# Substitutions in an antibody Fv against a mycobacterial CdiI domain protein

The starting design was an antibody Fv modelled against a largely helical surface of a CdiI immunity protein domain-containing protein from Mycobacteriaceae. All structures and binding outcomes described here were computed, and none was measured.

Target sequence: MTDRPGITDSIAARQNMAAAVCEAFGFPREDWPMFARWAAAPLTPHDEEALYQYVDVMIAERCWKPTDDLLSHLIDLEVDGVELTADDIHRFVATLTTGAR

Starting design: VH: EVQLVESGGGLVQPGGSLRLSCAASGFDSIYKSMNWVRQAPGKGLEWVSWIVGLEDRTYYADSVKGRFTISRDNAKNSLSLQMNSLRDEDTAVYYCARDEILKGRLYMDVWGQGTTVTVSS VL: DIQMTQSPSSVSASVGDRVTITCRASQGIRKNLAWYQQKPGKAPKFLIYAASNLYSGVPSRFSGSGSGTDFTLTISSLQPEDFATYYCLQNYDIPQTFGGGTKVEIK

The prefixes H: and L: mark the binder's heavy and light chains, and unprefixed residues belong to the target. Numbering is sequential along each chain and follows no antibody scheme.

The heavy chain supplied most of the starting interface. Target Trp64 was surrounded by H:Trp50, H:Tyr59, H:Leu106, L:Ile94 and L:Gln96, while H:Tyr31 and H:Leu54 rested against Val57. In CDR-H3, H:Ile101 lay against Asp56, Ile59 and Ala86. Salt bridges joined H:Arg57 to Glu61 and H:Arg105 to Asp76. Each variant was compared with the baseline, the best design up to that point.

## 1. L:Asn91→Ala

L:Asn91→Ala, in CDR-L3, was predicted to be neutral and was not kept. Asparagine and alanine both only grazed Trp64, suggesting that the amide had contributed little.

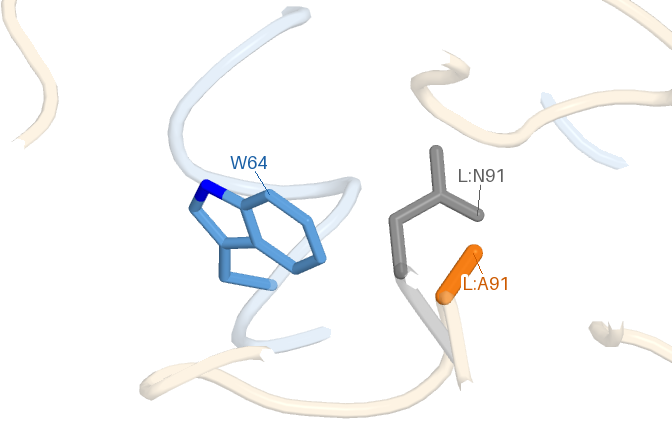
L:Asn91→Ala is shown with the old side chain in gray, the new one in orange and target Trp64 in blue. In every panel, a dashed line is a polar contact in that particular model; the discussion ignores those that don't recur across predictions.

## 2. L:Asn91→Arg

At the same position, L:Asn91→Arg was predicted to be deleterious and was dropped. Asparagine had brushed Trp64, but the arginine variant could not be placed reliably on the target. A long, charged side chain may have been harder to accommodate than a small one.

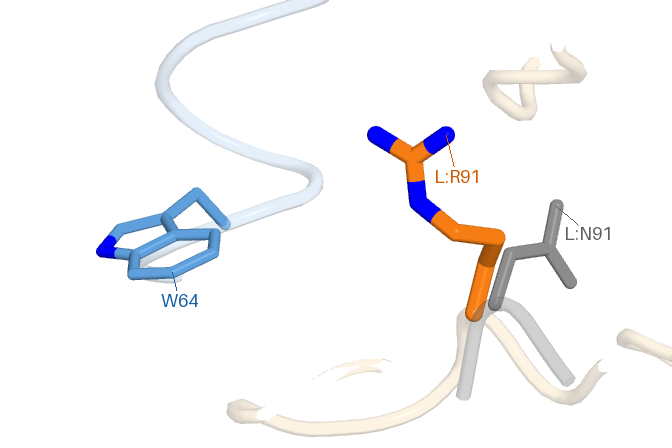
L:Asn91→Arg is shown beside target Trp64.

## 3. H:Arg105→Val

The prediction for H:Arg105→Val, in CDR-H3, was strongly deleterious, so arginine stayed. It had formed a salt bridge with Asp76, for which valine had neither the charge nor the reach. That loss was a plausible cause, although the variant gave no dependable model to inspect.

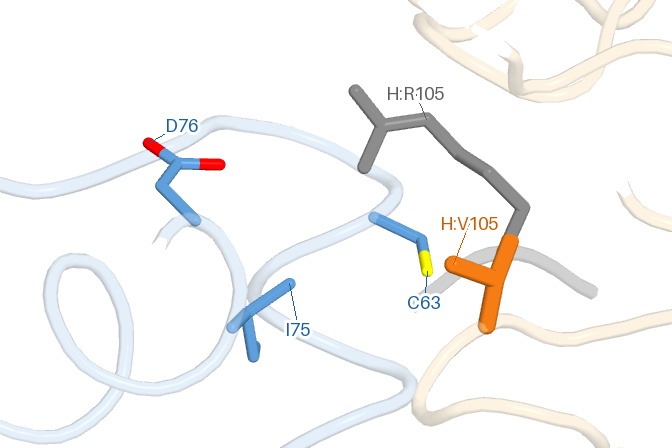
H:Arg105→Val is shown with target Cys63, Ile75 and Asp76.

## 4. H:Ile101→His

H:Ile101→His, also in CDR-H3, was predicted to be strongly deleterious and was discarded. Isoleucine had fitted against Asp56, Ile59 and Ala86, whereas histidine left the binding arrangement uncertain. Its flat, polar ring probably suited this partly hydrophobic patch less well than a branched hydrocarbon.

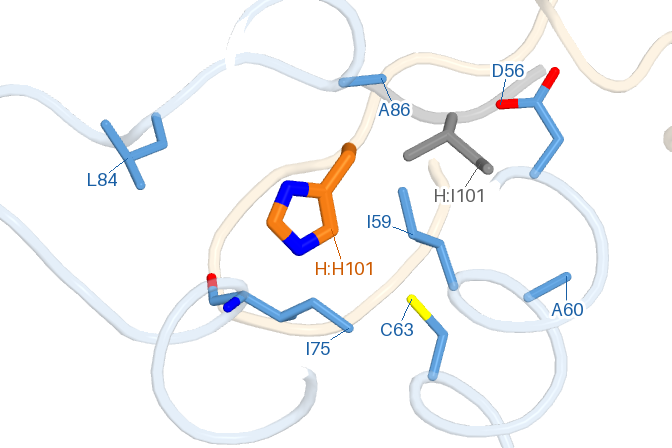
H:Ile101→His appears among target residues including Asp56, Ile59 and Ala86.

## 5. H:Leu106→Trp

A strongly deleterious effect was predicted for H:Leu106→Trp, and the baseline stood. This CDR-H3 leucine had nestled against Ala60, Cys63 and Trp64. No trustworthy pose emerged with tryptophan, whose indole may have been too large to fit against the helix.

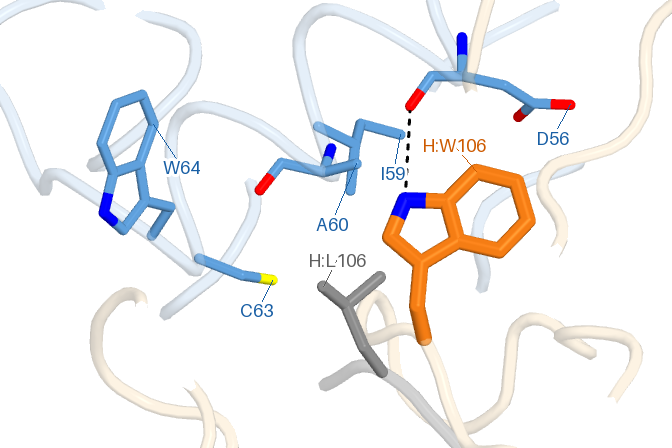
H:Leu106→Trp appears with target residues including Ala60, Cys63 and Trp64.

## 6. H:Tyr59→Leu

In CDR-H2, H:Tyr59→Leu was predicted to be neutral and was not adopted. Tyrosine had leaned on Trp64, while leucine made no consistent target contact. H:Leu54 also lost Val57 and H:Leu106 lost Trp64, but H:Ile30 and H:Tyr31 reached Glu49, and H:Val52 met Asp56. These gains may have offset the losses.

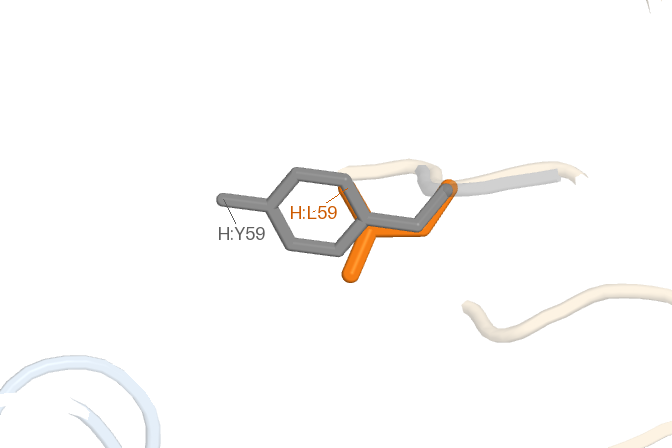
H:Tyr59→Leu is shown with the old binder superimposed on the new pose and no target residue near enough to draw.

## 7. H:Gly53→Leu

H:Gly53→Leu, in CDR-H2, was predicted to be strongly deleterious and was rejected. Glycine had only skimmed Val57, yet leucine left the complex without a reliable pose. A residue with little contact can still matter: glycine fits tight spaces and allows backbone angles that other residues disfavor.

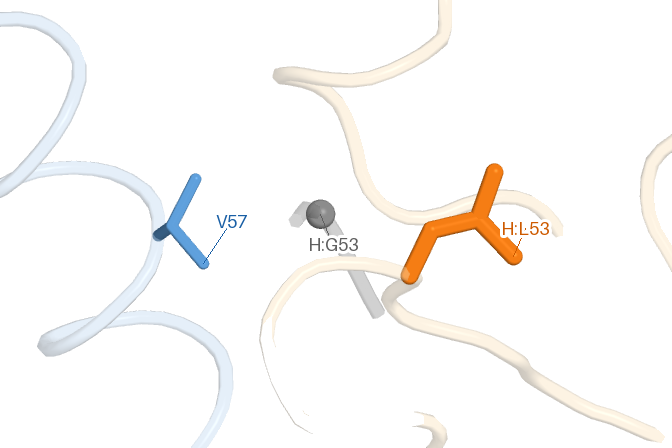
H:Gly53→Leu is shown beside target Val57.

## 8. H:Gly53→Trp

For H:Gly53→Trp, the prediction was again strongly deleterious, and glycine remained. Its glancing contact with Val57 gave way to an unresolved interface. If space was limiting for leucine, the bigger indole would have faced the same difficulty.

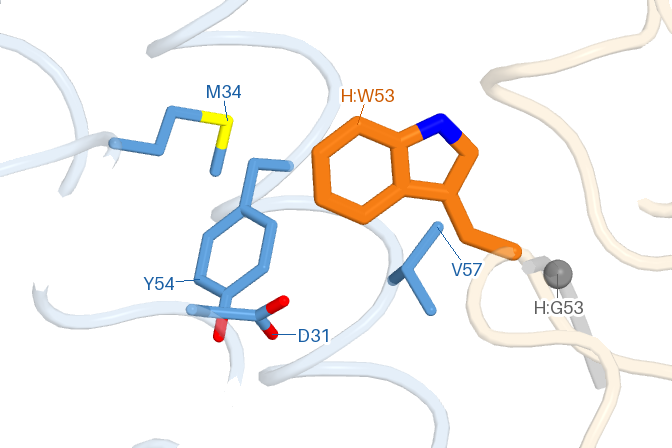
H:Gly53→Trp is shown with target Asp31, Met34, Tyr54 and Val57.

## 9. H:Gly53→Thr

H:Gly53→Thr was also predicted to be strongly deleterious and was set aside. Even this smaller, polar side chain near Val57 yielded no credible pose. Taken together, the glycine substitutions suggested that the loop needed either glycine's backbone freedom or its minimal size.

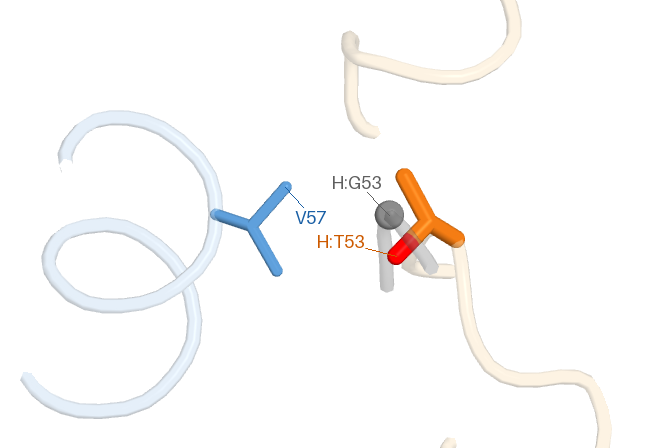
H:Gly53→Thr appears next to target Val57.

## 10. H:Glu55→Arg

The CDR-H2 charge reversal H:Glu55→Arg was predicted to be beneficial, and this variant became the baseline. Glutamate had made no lasting target contact. Arginine lay against Pro28 and Glu30 and formed salt bridges with Glu30 and Asp31, so the gain probably came from offering a positive charge to an acidic region.

Elsewhere, H:Arg105 gained a hydrogen bond to the Cys63 backbone. The improvement came despite the loss of the salt bridge from H:Arg57 to Glu61 and of the contacts of H:Leu54 with Val57 and H:Ile101 with Ala86.

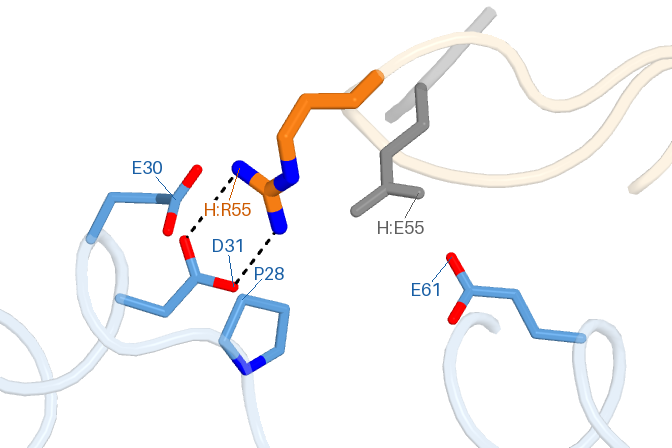
H:Glu55→Arg is shown with target Pro28, Glu30, Asp31 and Glu61.

## 11. H:Arg57→Thr

Nearby in CDR-H2, H:Arg57→Thr was predicted to be beneficial and was carried forward with H:Arg55. In the baseline, H:Arg57 had hydrogen-bonded to the Glu61 backbone but also pressed against Lys65, bringing like charges together. The short, uncharged threonine still hydrogen-bonded to Glu61 and presumably relieved that repulsion. H:Val52 and H:Leu54 also settled against Val57, and H:Ile101 regained Ala86.

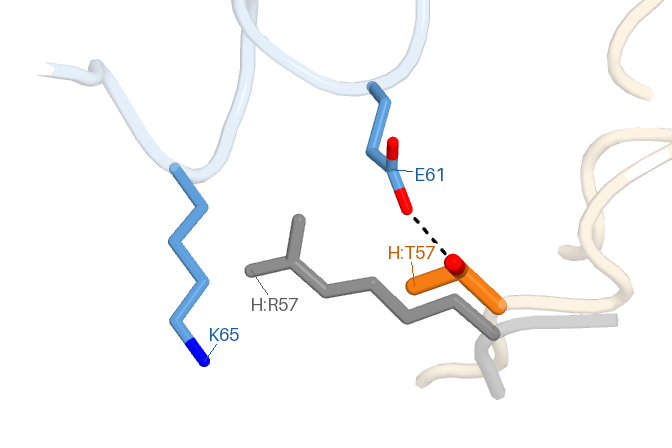
H:Arg57→Thr is shown with target Glu61 and Lys65.

## 12. H:Gly104→Leu

A beneficial effect was predicted for H:Gly104→Leu, in CDR-H3, and it joined the baseline. Glycine had made only faint contact with Cys63 and Ile75. Leucine reached Ile59, Ile75, Leu84, Thr85, Ala86 and Ile89, apparently filling a mostly hydrophobic pocket. Unlike H:Gly53, this glycine seemed to have had useful space beside it.

H:Lys103 also gained a salt bridge with Glu83 and H:Arg55 met Val57, while H:Val52 lost Val57 and H:Ile101 lost Ala86.

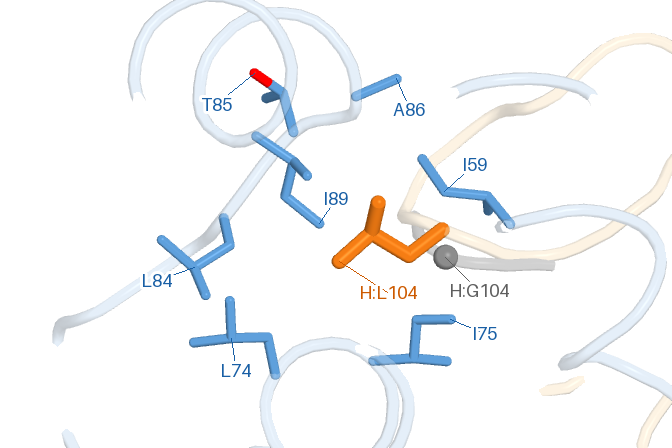
H:Gly104→Leu appears among target Ile59, Leu74, Ile75, Leu84, Thr85, Ala86 and Ile89.

## 13. L:Asn91→Arg

Repeated on the updated baseline, L:Asn91→Arg was again predicted to be deleterious and was not kept. Where asparagine had grazed Trp64, arginine now lay against it and made a backbone hydrogen bond. However, H:Trp50 lost Ala60 as H:Val52 gained it, and H:Arg55 left Val57 and Met58 for Glu30. That rearrangement may have cost more than the local contacts were worth.

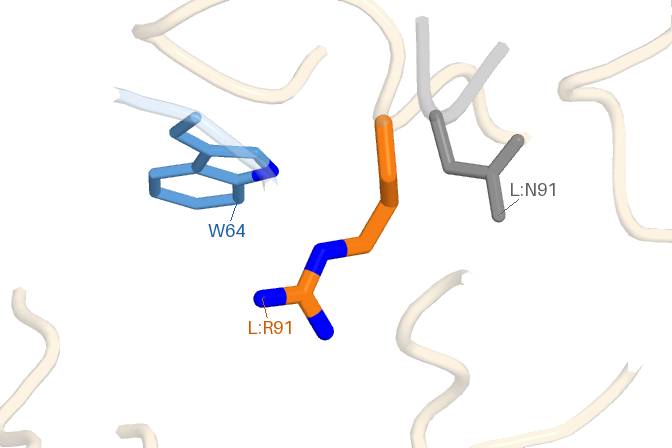
L:Asn91→Arg appears alongside target Trp64.

## 14. L:Asp93→Asn

The prediction for L:Asp93→Asn, in CDR-L3, was neutral, leaving the baseline unchanged. Both residues sat at the fringe of Trp64. Removing a negative charge brought no evident gain here, perhaps because this position engaged none of the target's acidic residues.

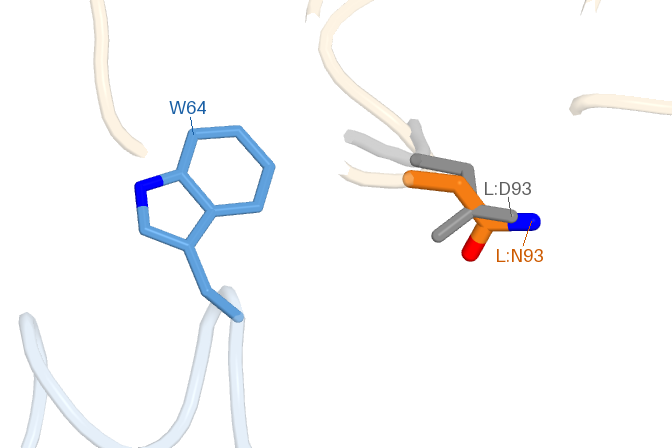
L:Asp93→Asn is shown beside target Trp64.

## 15. H:Ser33→Arg

H:Ser33→Arg, in CDR-H1, was predicted to be deleterious and was dropped. Serine had lightly touched Ala60, and arginine merely brushed Trp64 without finding an acidic partner on the target. As in variant 13, H:Val52 replaced H:Trp50 against Ala60, and H:Arg55 exchanged Val57 and Met58 for Glu30. The shared pattern suggested that extra bulk near Trp64 disturbed the seating of CDR-H2.

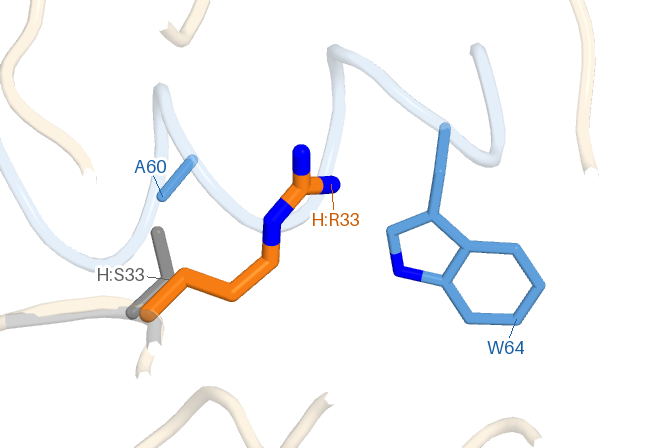
H:Ser33→Arg is shown with target Ala60 and Trp64.

## 16. H:Leu106→Phe

In CDR-H3, H:Leu106→Phe was predicted to be strongly deleterious, so leucine stayed. Phenylalanine kept Ala60 and Cys63 but contacted Ile59 in place of Trp64. Although H:Val52 gained Val57, H:Arg55 lost Val57 and Met58, and the salt bridge from H:Lys103 to Glu83 disappeared. Together with the tryptophan variant, this implied a site shaped for leucine and poorly suited to aromatic rings.

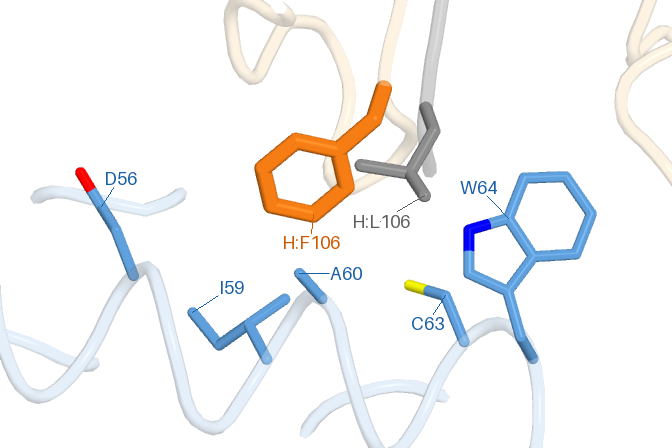
H:Leu106→Phe appears with target Asp56, Ile59, Ala60, Cys63 and Trp64.

## 17. L:Ile94→Leu

L:Ile94→Leu, in CDR-L3, was predicted to be neutral and was not adopted. Both isomers rested on Trp64, so the position of the branch seemed unimportant. H:Thr57 lost its packing against Glu61 without an evident penalty.

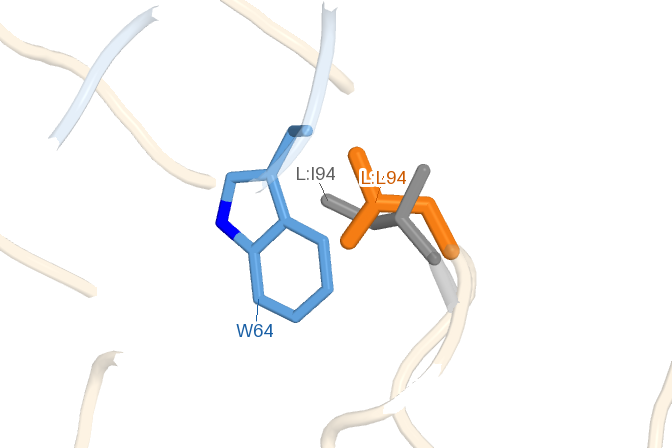
L:Ile94→Leu is shown next to target Trp64.

## The final design and what the target wanted

The best design combined H:Glu55→Arg, H:Arg57→Thr and H:Gly104→Leu. It was predicted to be far better than the start, and its interface was modelled with confidence.

Final design: VH: EVQLVESGGGLVQPGGSLRLSCAASGFDSIYKSMNWVRQAPGKGLEWVSWIVGLRDTTYYADSVKGRFTISRDNAKNSLSLQMNSLRDEDTAVYYCARDEILKLRLYMDVWGQGTTVTVSS VL: DIQMTQSPSSVSASVGDRVTITCRASQGIRKNLAWYQQKPGKAPKFLIYAASNLYSGVPSRFSGSGSGTDFTLTISSLQPEDFATYYCLQNYDIPQTFGGGTKVEIK

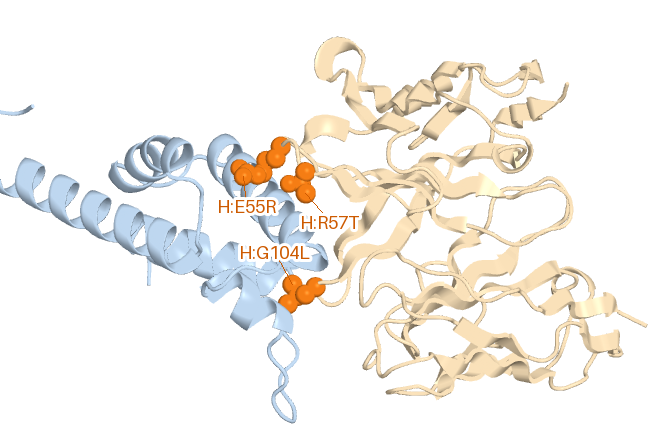
The whole final complex is shown with the target in pale blue, the binder in pale orange and the side chains that differ from the start as orange spheres.

The predictions favored branched aliphatic side chains in CDR-H3: H:Leu104 in the pocket around Ile59, Ile75 and Ile89, H:Ile101 against Asp56 and Ile59, and H:Leu106 against Ala60, Cys63 and Trp64. H:Trp50, H:Tyr59, L:Ile94 and L:Gln96 completed the surroundings of Trp64, with leucine tolerated in place of H:Tyr59 or L:Ile94.

They also favored positive charges that could reach acidic partners. In the final model, H:Arg55 had moved to pair with Glu61 while lying along Val57 and Met58, H:Lys103 paired with Glu83, and L:Arg30 with Asp76 and Glu78. H:Arg105, earlier much preferred to valine, now hydrogen-bonded to the Cys63 backbone. Near Lys65, the small, uncharged H:Thr57 did better than arginine.

The changes to avoid, by these predictions, were replacing H:Gly53, putting aromatic rings at H:Leu106, histidine at H:Ile101 or valine at H:Arg105, and introducing arginine near Trp64 at H:Ser33 or L:Asn91.